Side-chain preferences of a minibinder against SdhE

The target was the FAD assembly factor SdhE from Alphaproteobacteria: MDTSAERQASGTPAHDLDTRRRRAAYRAHYRGTKEMDFLLGRYAAAHIATFDEAALTRFEQFLSVPDPDLQRWFLAPEMMAGTDFADLVADVRRFHGMDA

The starting design was a 77-residue minibinder: MDLLAELEKASRRLAREREVSVASGREIFRLFAEFVSRVRSGRLNESPAELRRARRYIRATGRAAGFDSLARFALAQ

Predicted structure:
């Protein structure tokens, strides 16, 4: 029995998506500070495999936000007014228990 | 939550840890987020001396965990 995931009828776009997922997880894990590696890297490790293309694209855009802005949003989410990332920040915060 | 007491406990525990566990990292984020929330909303009931102690624990906890940037952000609020 062939153990290759490619034999399960995934097309070229699905193959490209998995490569993008691994790249994004790498970017999240190696932000350059322990706290951001922790926040984003652990969240990505738990969720990235389930992201469809739209969710992954949004996460990739999120990873392009500078760390000072991300820290502000994670610790003081009311400072996010007017951004498109409110749901994602809430999900990351919930994953880390920051709402409890 | 008694935020000062929780910050003190976290600071003391982390001073004895060599590596920050997943549970400890989550606790740090939760405590720092609560501190920031209270400062920004004006809901701190602590005296100036107690606030100085809380800020000292935040700095010590951040240093012990390697979360210095996070601690610096929290203290700037």
């Amino acid at each position: 029995m062939d153990t290759s995931a490619e034999r399960q009828a995934s097309g070229t776009p699905a193959h490209d998506l998995d490569t993008r997922r691994r790249r994004a997880a790498y970017r999240a894990h190696y932000r350059g500070t322990k706290e951001m590696d922790f926040l984003l890297g652990r969240y990505a490790a738990a969720h990235i495999a389930t992201f469809d293309e739209a969710a992954l694209t949004r996460f990739e855009q999120f990873l392009s936000v500078p760390d000072p802005d991300l820290q502000r949003w994670f610790l003081a989410p009311e400072m996010m007014a007017g951004t498109d990332f409110a749901d994602l920040v809430a999900d990351v915060r919930r994953f880390h228990g920051m709402d409890a | 939550m008694d935020l000062l007491a929780e910050l003190e406990k976290a600071s003391r525990r982390l001073a004895r840890e060599r590596e920050v566990s997943v549970a400890s990292g989550r606790e740090i984020f939760r405590l720092f987020a609560e501190f920031v929330s209270r400062v920004r909303s004006g809901r701190l009931n602590e005296s100036p001396a107690e606030l100085r102690r809380a800020r000292r624990y935040i700095r010590a906890t951040g240093r012990a965990a390697g979360f210095d940037s996070l601690a610096r952000f929290a203290l700037a609020q």

The site on SdhE was mostly helical. It offered the hydrophobic side chains of Phe38, Leu39, Leu75 and Met98 among polar residues such as Lys34, Glu35, Gln71, Arg72, Glu78, Arg93 and His96. All structures and binding changes described here were computed from predicted interfaces, and none was measured. Each round compared a single mutation with the parent sequence, the best design up to that point.

The first round put arginine in place of Gly66, a binder loop residue that lay just within reach of target Lys34 and Glu35. Predicted binding was greatly reduced, and the variant could not be placed reliably on SdhE. The loop may depend on the small size or backbone freedom of glycine.

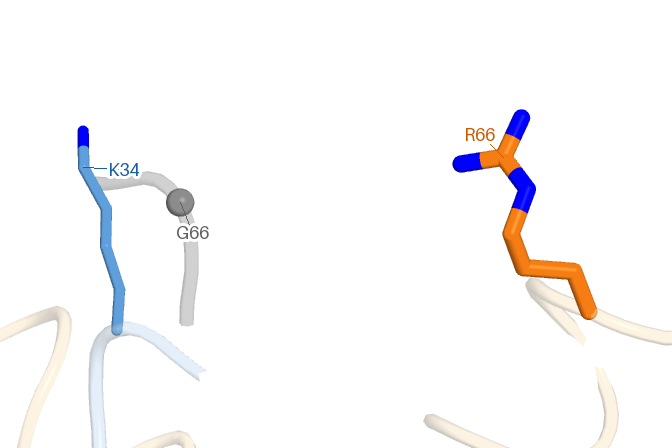
Arginine (orange) in place of Gly66 (gray), overlaid on the parent pose, with target Lys34 (blue). Here and below, any dashes link polar atoms that lie close in one sampled model; the discussion ignores those that don't recur across predictions.

Next came glutamate in place of Phe73, which rested against target Arg72 and Leu75 from the binder's fourth helix. This sharply reduced predicted binding and left no dependable model of the complex. Although glutamate could in principle pair with Arg72, its short, acidic side chain was probably a poor cover for Leu75.

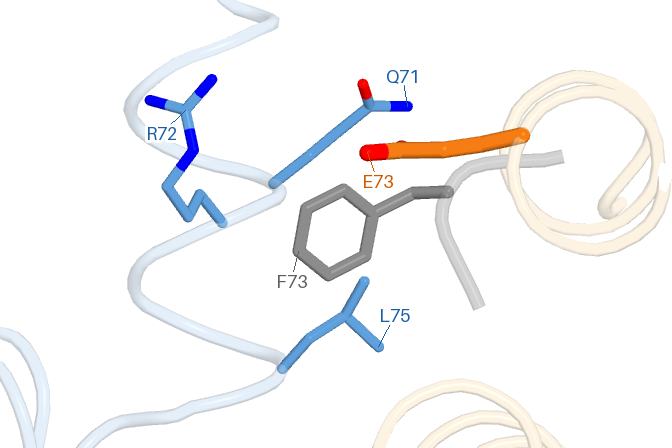
Glutamate in place of Phe73, with target Gln71, Arg72 and Leu75.

The third round placed glutamate in place of Ala65, a residue of the binder's third helix that only grazed target Lys34. Predicted binding was again much reduced, with no convincing bound arrangement. So slight a contact does not explain the loss, though the position may need a small side chain.

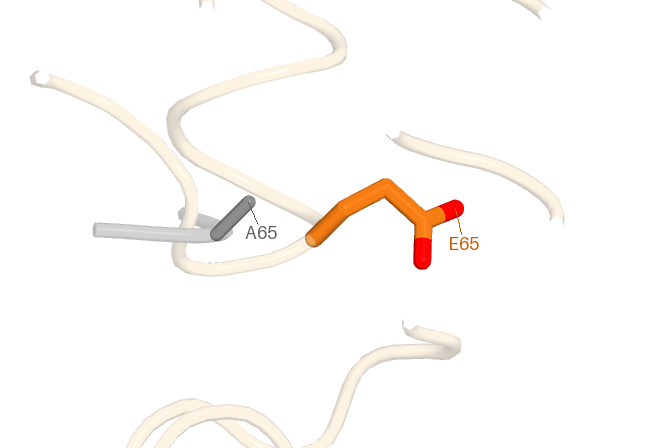
Glutamate in place of Ala65, overlaid on the parent pose, with no target residue near enough to draw.

Serine was then tried in place of Ala33, which sat against target Leu75 from the binder's second helix. Predicted binding was greatly improved, and Ser33 entered the parent sequence. The serine formed a hydrogen bond with target Arg93, while binder Ser69 gained a backbone hydrogen bond to target Gln71 and lost a side-chain one to Glu35. The hydroxyl probably helped by giving Arg93 a polar partner while adding little bulk.

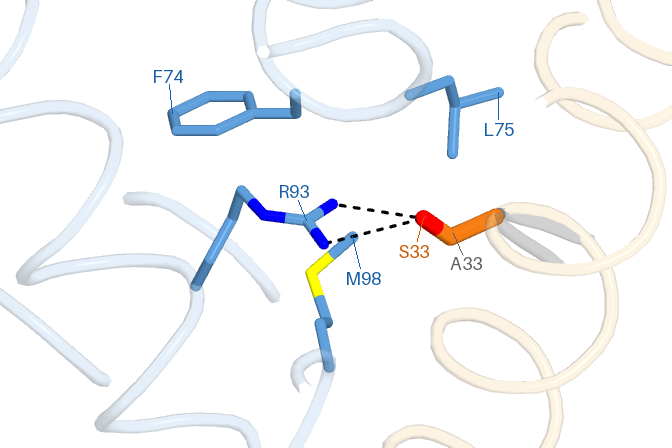
Serine in place of Ala33, with target Phe74, Leu75, Arg93 and Met98.

The fifth round put glutamate in place of Arg26, a second-helix residue lying against target Phe38 and His96. The result was a large reduction in predicted binding. Glutamate kept the Phe38 contact and made a salt bridge with target Arg42, but no longer reached His96. The new charge pair apparently could not make up for the packing of the longer arginine.

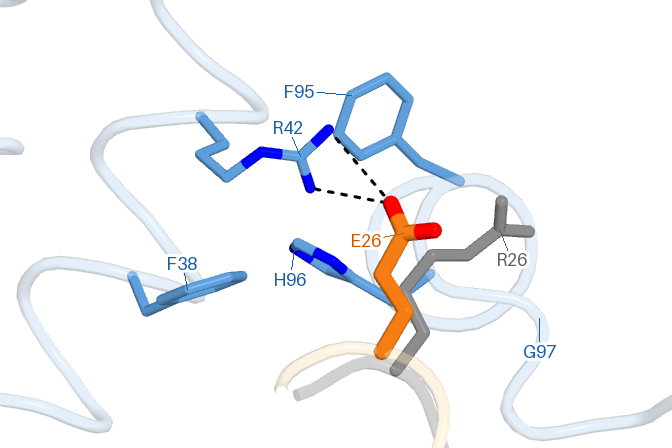
Glutamate in place of Arg26, with target Phe38, Arg42, Phe95 and His96.

Further along that helix, lysine was tested in place of Arg40, which touched target Ala76 and formed a salt bridge with Glu78. Predicted binding was reduced. Lysine stayed against Ala76 but lost the salt bridge, suggesting that the pairing depended on the reach and shape of arginine as well as its charge.

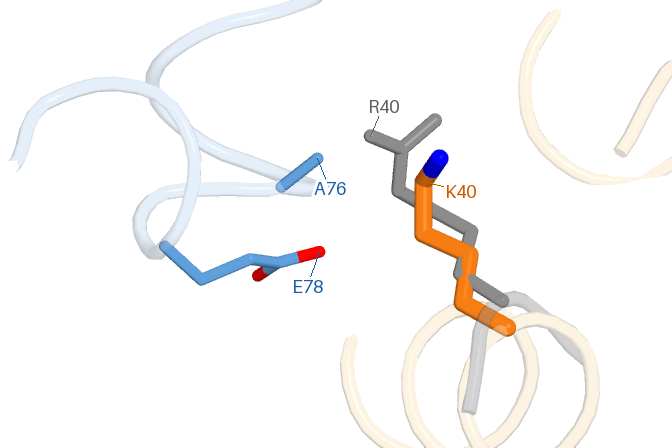
Lysine in place of Arg40, with target Ala76 and Glu78.

Round seven introduced histidine in place of Asp68, a fourth-helix residue in marginal contact with target Glu35. Predicted binding was essentially unchanged, so the parent sequence kept aspartate. His68 made a backbone hydrogen bond to Glu35, but neither this nor the removal of a negative charge seemed to bring a net benefit.

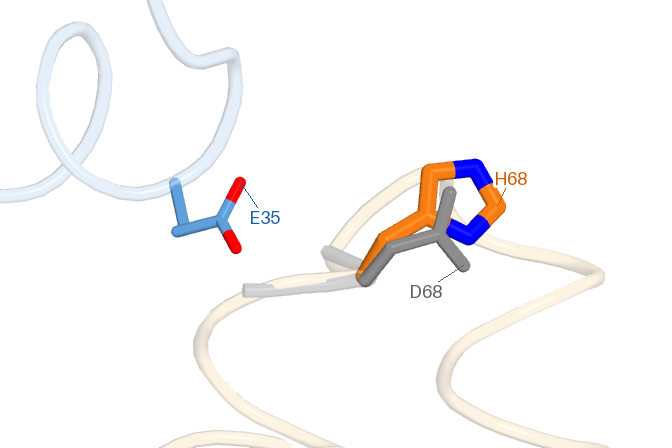
Histidine in place of Asp68, with target Glu35.

The next mutation was glutamate in place of binder Leu70, which nestled against target Glu35, Gln71 and Leu75 and made a backbone hydrogen bond to Glu35. Predicted binding was severely reduced, and no trustworthy complex emerged. The likely cause was the exchange of hydrophobic packing for a partly buried negative charge beside that of Glu35.

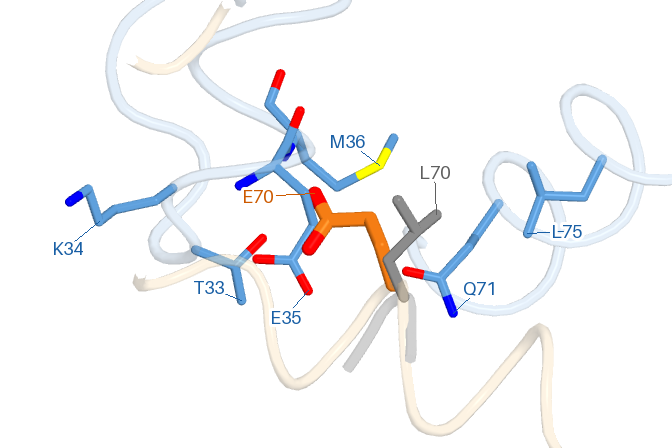
Glutamate in place of Leu70, overlaid on the parent pose, with target residues including Glu35, Gln71 and Leu75.

In round nine, tryptophan stood in place of Arg30, a second-helix residue that brushed target Gly97 and Met98. Predicted binding was greatly reduced, and the binder's position became uncertain. The rigid ring may have suited this target loop less well than a flexible, charged chain, although the sparse original contacts offer little evidence.

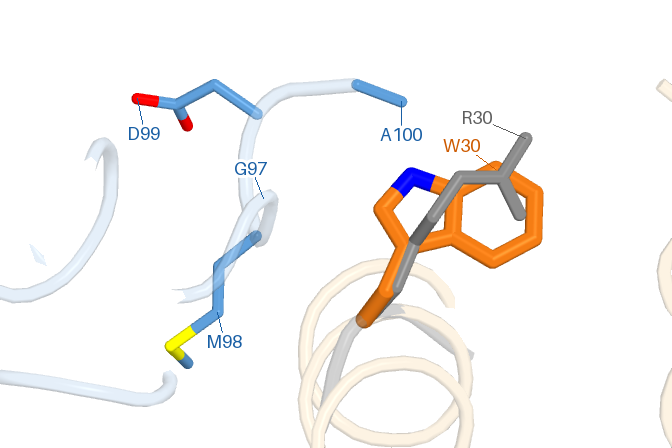
Tryptophan in place of Arg30, with target Gly97, Met98, Asp99 and Ala100.

Tyrosine in place of Gly25 altered a second-helix position that scarcely met target Phe38. This mutation reduced predicted binding. The tyrosine did settle against Phe38, but binder Phe67 lost its own contact with that ring, and binder Phe29 exchanged target Glu35 for His96. The added bulk seems to have disturbed the packing already in place.

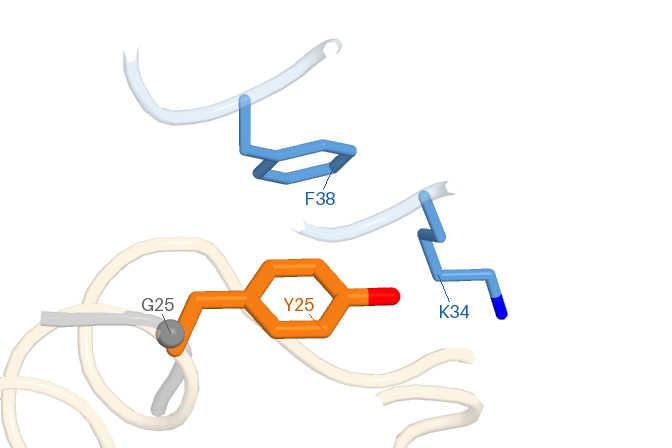
Tyrosine in place of Gly25, with target Lys34 and Phe38.

Round eleven tried tyrosine in place of Arg26, the binder residue resting on target Phe38 and His96. Predicted binding was reduced by a wide margin, with no well-defined docking. Since glutamate had also fared badly here, the position probably favored the combined length, flexibility and hydrogen-bonding ability of arginine.

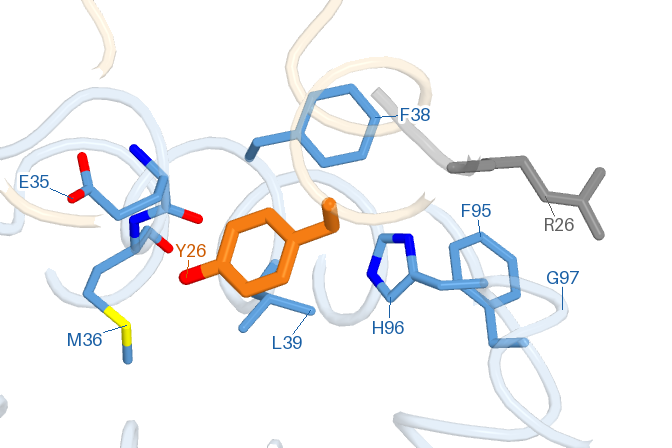
Tyrosine in place of Arg26, overlaid on the parent pose, with target residues including Phe38, Leu39, Phe95 and His96.

Valine was next put in place of binder Arg30, with its faint contacts to target Gly97 and Met98. A large reduction in predicted binding followed, even though valine packed against Met98. The contacts do not account for this. As both a large and a small hydrophobic residue had done poorly, the charge of arginine or its compatibility with a helix may have mattered.

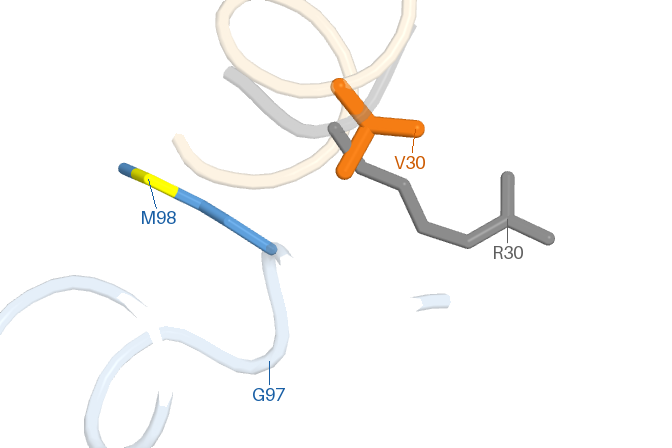
Valine in place of Arg30, with target Gly97 and Met98.

Round thirteen put arginine in place of binder Phe73, whose ring lay on target Arg72 and Leu75. Predicted binding was improved, and Arg73 was carried forward alongside Ser33. Arginine preserved that packing, extended it to target Pro68 and Gln71, and formed a hydrogen bond with Gln71. Elsewhere, binder Val36 gained contact with target Ala76, and binder Ser69 lost its backbone hydrogen bond to Gln71. Unlike glutamate, arginine was presumably long enough to cover the surface while offering a polar tip, which outweighed the nearby positive charge of Arg72.

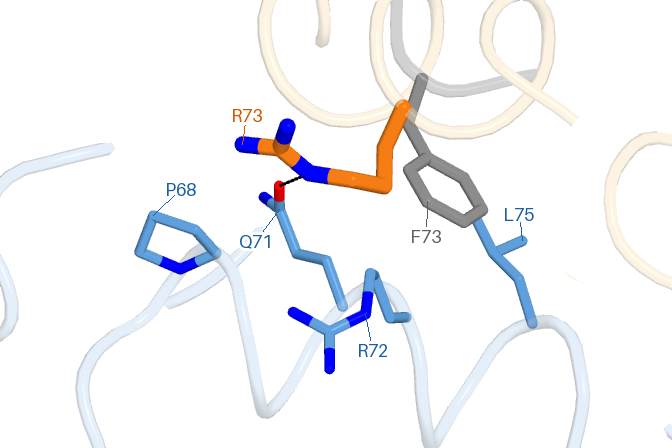
Arginine in place of Phe73, with target Pro68, Gln71, Arg72 and Leu75.

Glutamine was then tested in place of binder Ala65, which in this parent sequence made a backbone hydrogen bond to target Lys34. Predicted binding was strongly reduced, and the model found no reliable way to seat the binder. With neutral glutamine faring as poorly as glutamate, side-chain size or local structure was a likelier cause than charge.

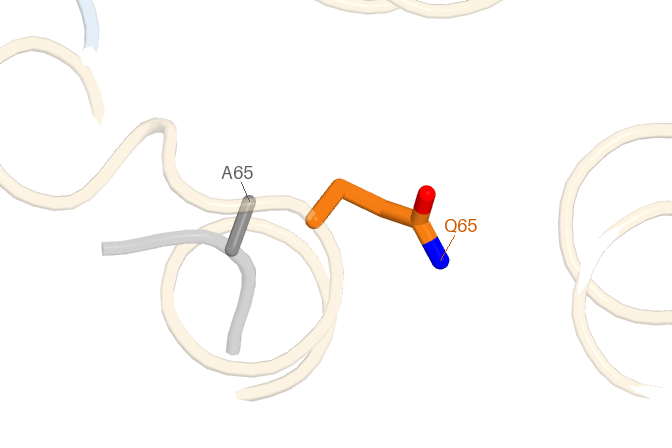
Glutamine in place of Ala65, with no target residue near enough to draw.

Round fifteen introduced leucine in place of Phe29, a second-helix residue set among target Phe38, Leu39, His96 and Met98. The mutation improved predicted binding and joined the parent sequence. Leucine touched the same target residues, while binder Val36 lost its contact with target Ala76. The contacts alone do not explain the gain, but the smaller aliphatic side chain may have fitted this hydrophobic patch with less strain.

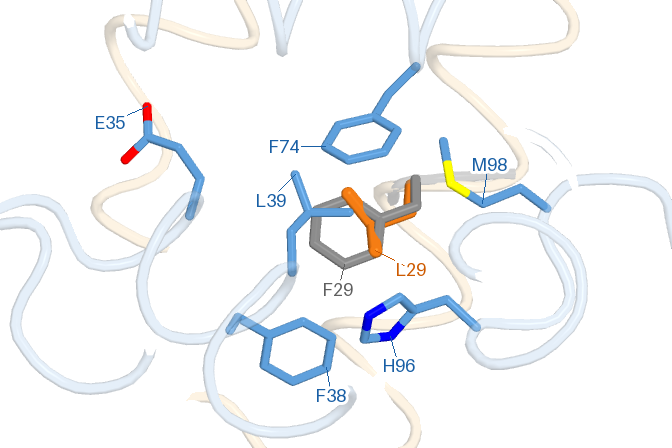
Leucine in place of Phe29, with target residues including Phe38, Leu39, His96 and Met98.

Threonine followed in place of binder Ser69, which was hydrogen-bonded to target Glu35 through its backbone and to Glu35 and Gln71 through its side chain. Predicted binding was about unchanged, and serine was retained. Threonine kept the bonds to Glu35 but not the one to Gln71, which suggests that the latter was dispensable or its loss was offset.

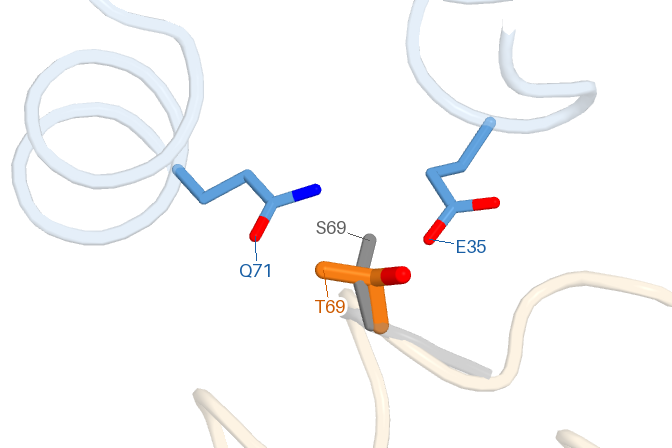
Threonine in place of Ser69, with target Glu35 and Gln71.

Round seventeen put aspartate in place of Glu19, a binder loop residue with no persistent contact on SdhE. This left predicted binding effectively unchanged, and the mutation was not kept. Aspartate formed no lasting contact either, so shortening the side chain while keeping its charge probably mattered little.

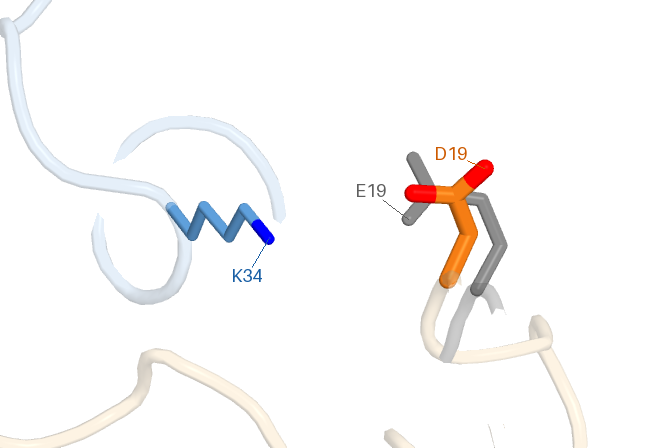
Aspartate in place of Glu19, with target Lys34.

The best design overall carried Leu29, Ser33 and Arg73, and its predicted binding was greatly improved over the start, with a confidently modelled interface. Its sequence was: MDLLAELEKASRRLAREREVSVASGREILRLFSEFVSRVRSGRLNESPAELRRARRYIRATGRAAGFDSLARRALAQ

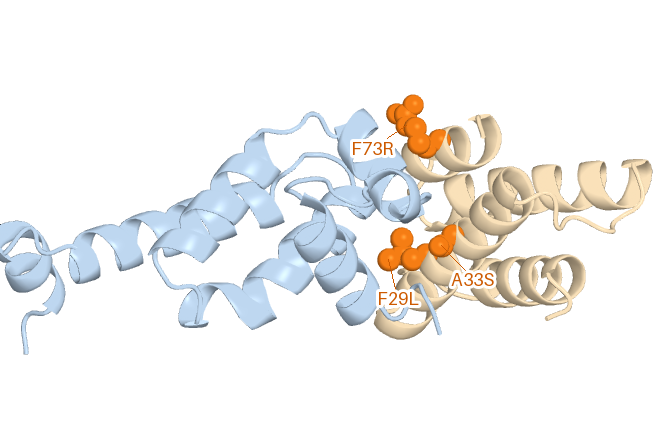
The final complex, with SdhE in pale blue, the binder in pale orange and the side chains that differ from the start as orange spheres.

Taken together, the predictions favored a binder that covered the hydrophobic surface of SdhE with moderately sized side chains. Leucine suited binder position 29, against target Phe38, Leu39, His96 and Met98, and position 70, against Leu75. Binder Val36 and Phe67 added packing but were never varied. Small hydroxyl-bearing residues suited the polar contacts, with serine at position 33 facing target Arg93 and serine or threonine at position 69 facing Glu35. Arginine was preferred at position 26, on target Phe38 and His96, at position 30, beside Ala100, at position 40, paired with Glu78, and at position 73, spanning Pro68 to Leu75.

The predictions disfavored glutamate at binder positions 26, 70 and 73, tyrosine at 26, hydrophobic replacements at 30 and lysine at 40. They also favored keeping binder Gly25, Ala65 and Gly66 small, however little these residues touched the target. A new salt bridge or packing contact did not improve predicted binding at positions 25 and 26, where it came at the expense of existing packing.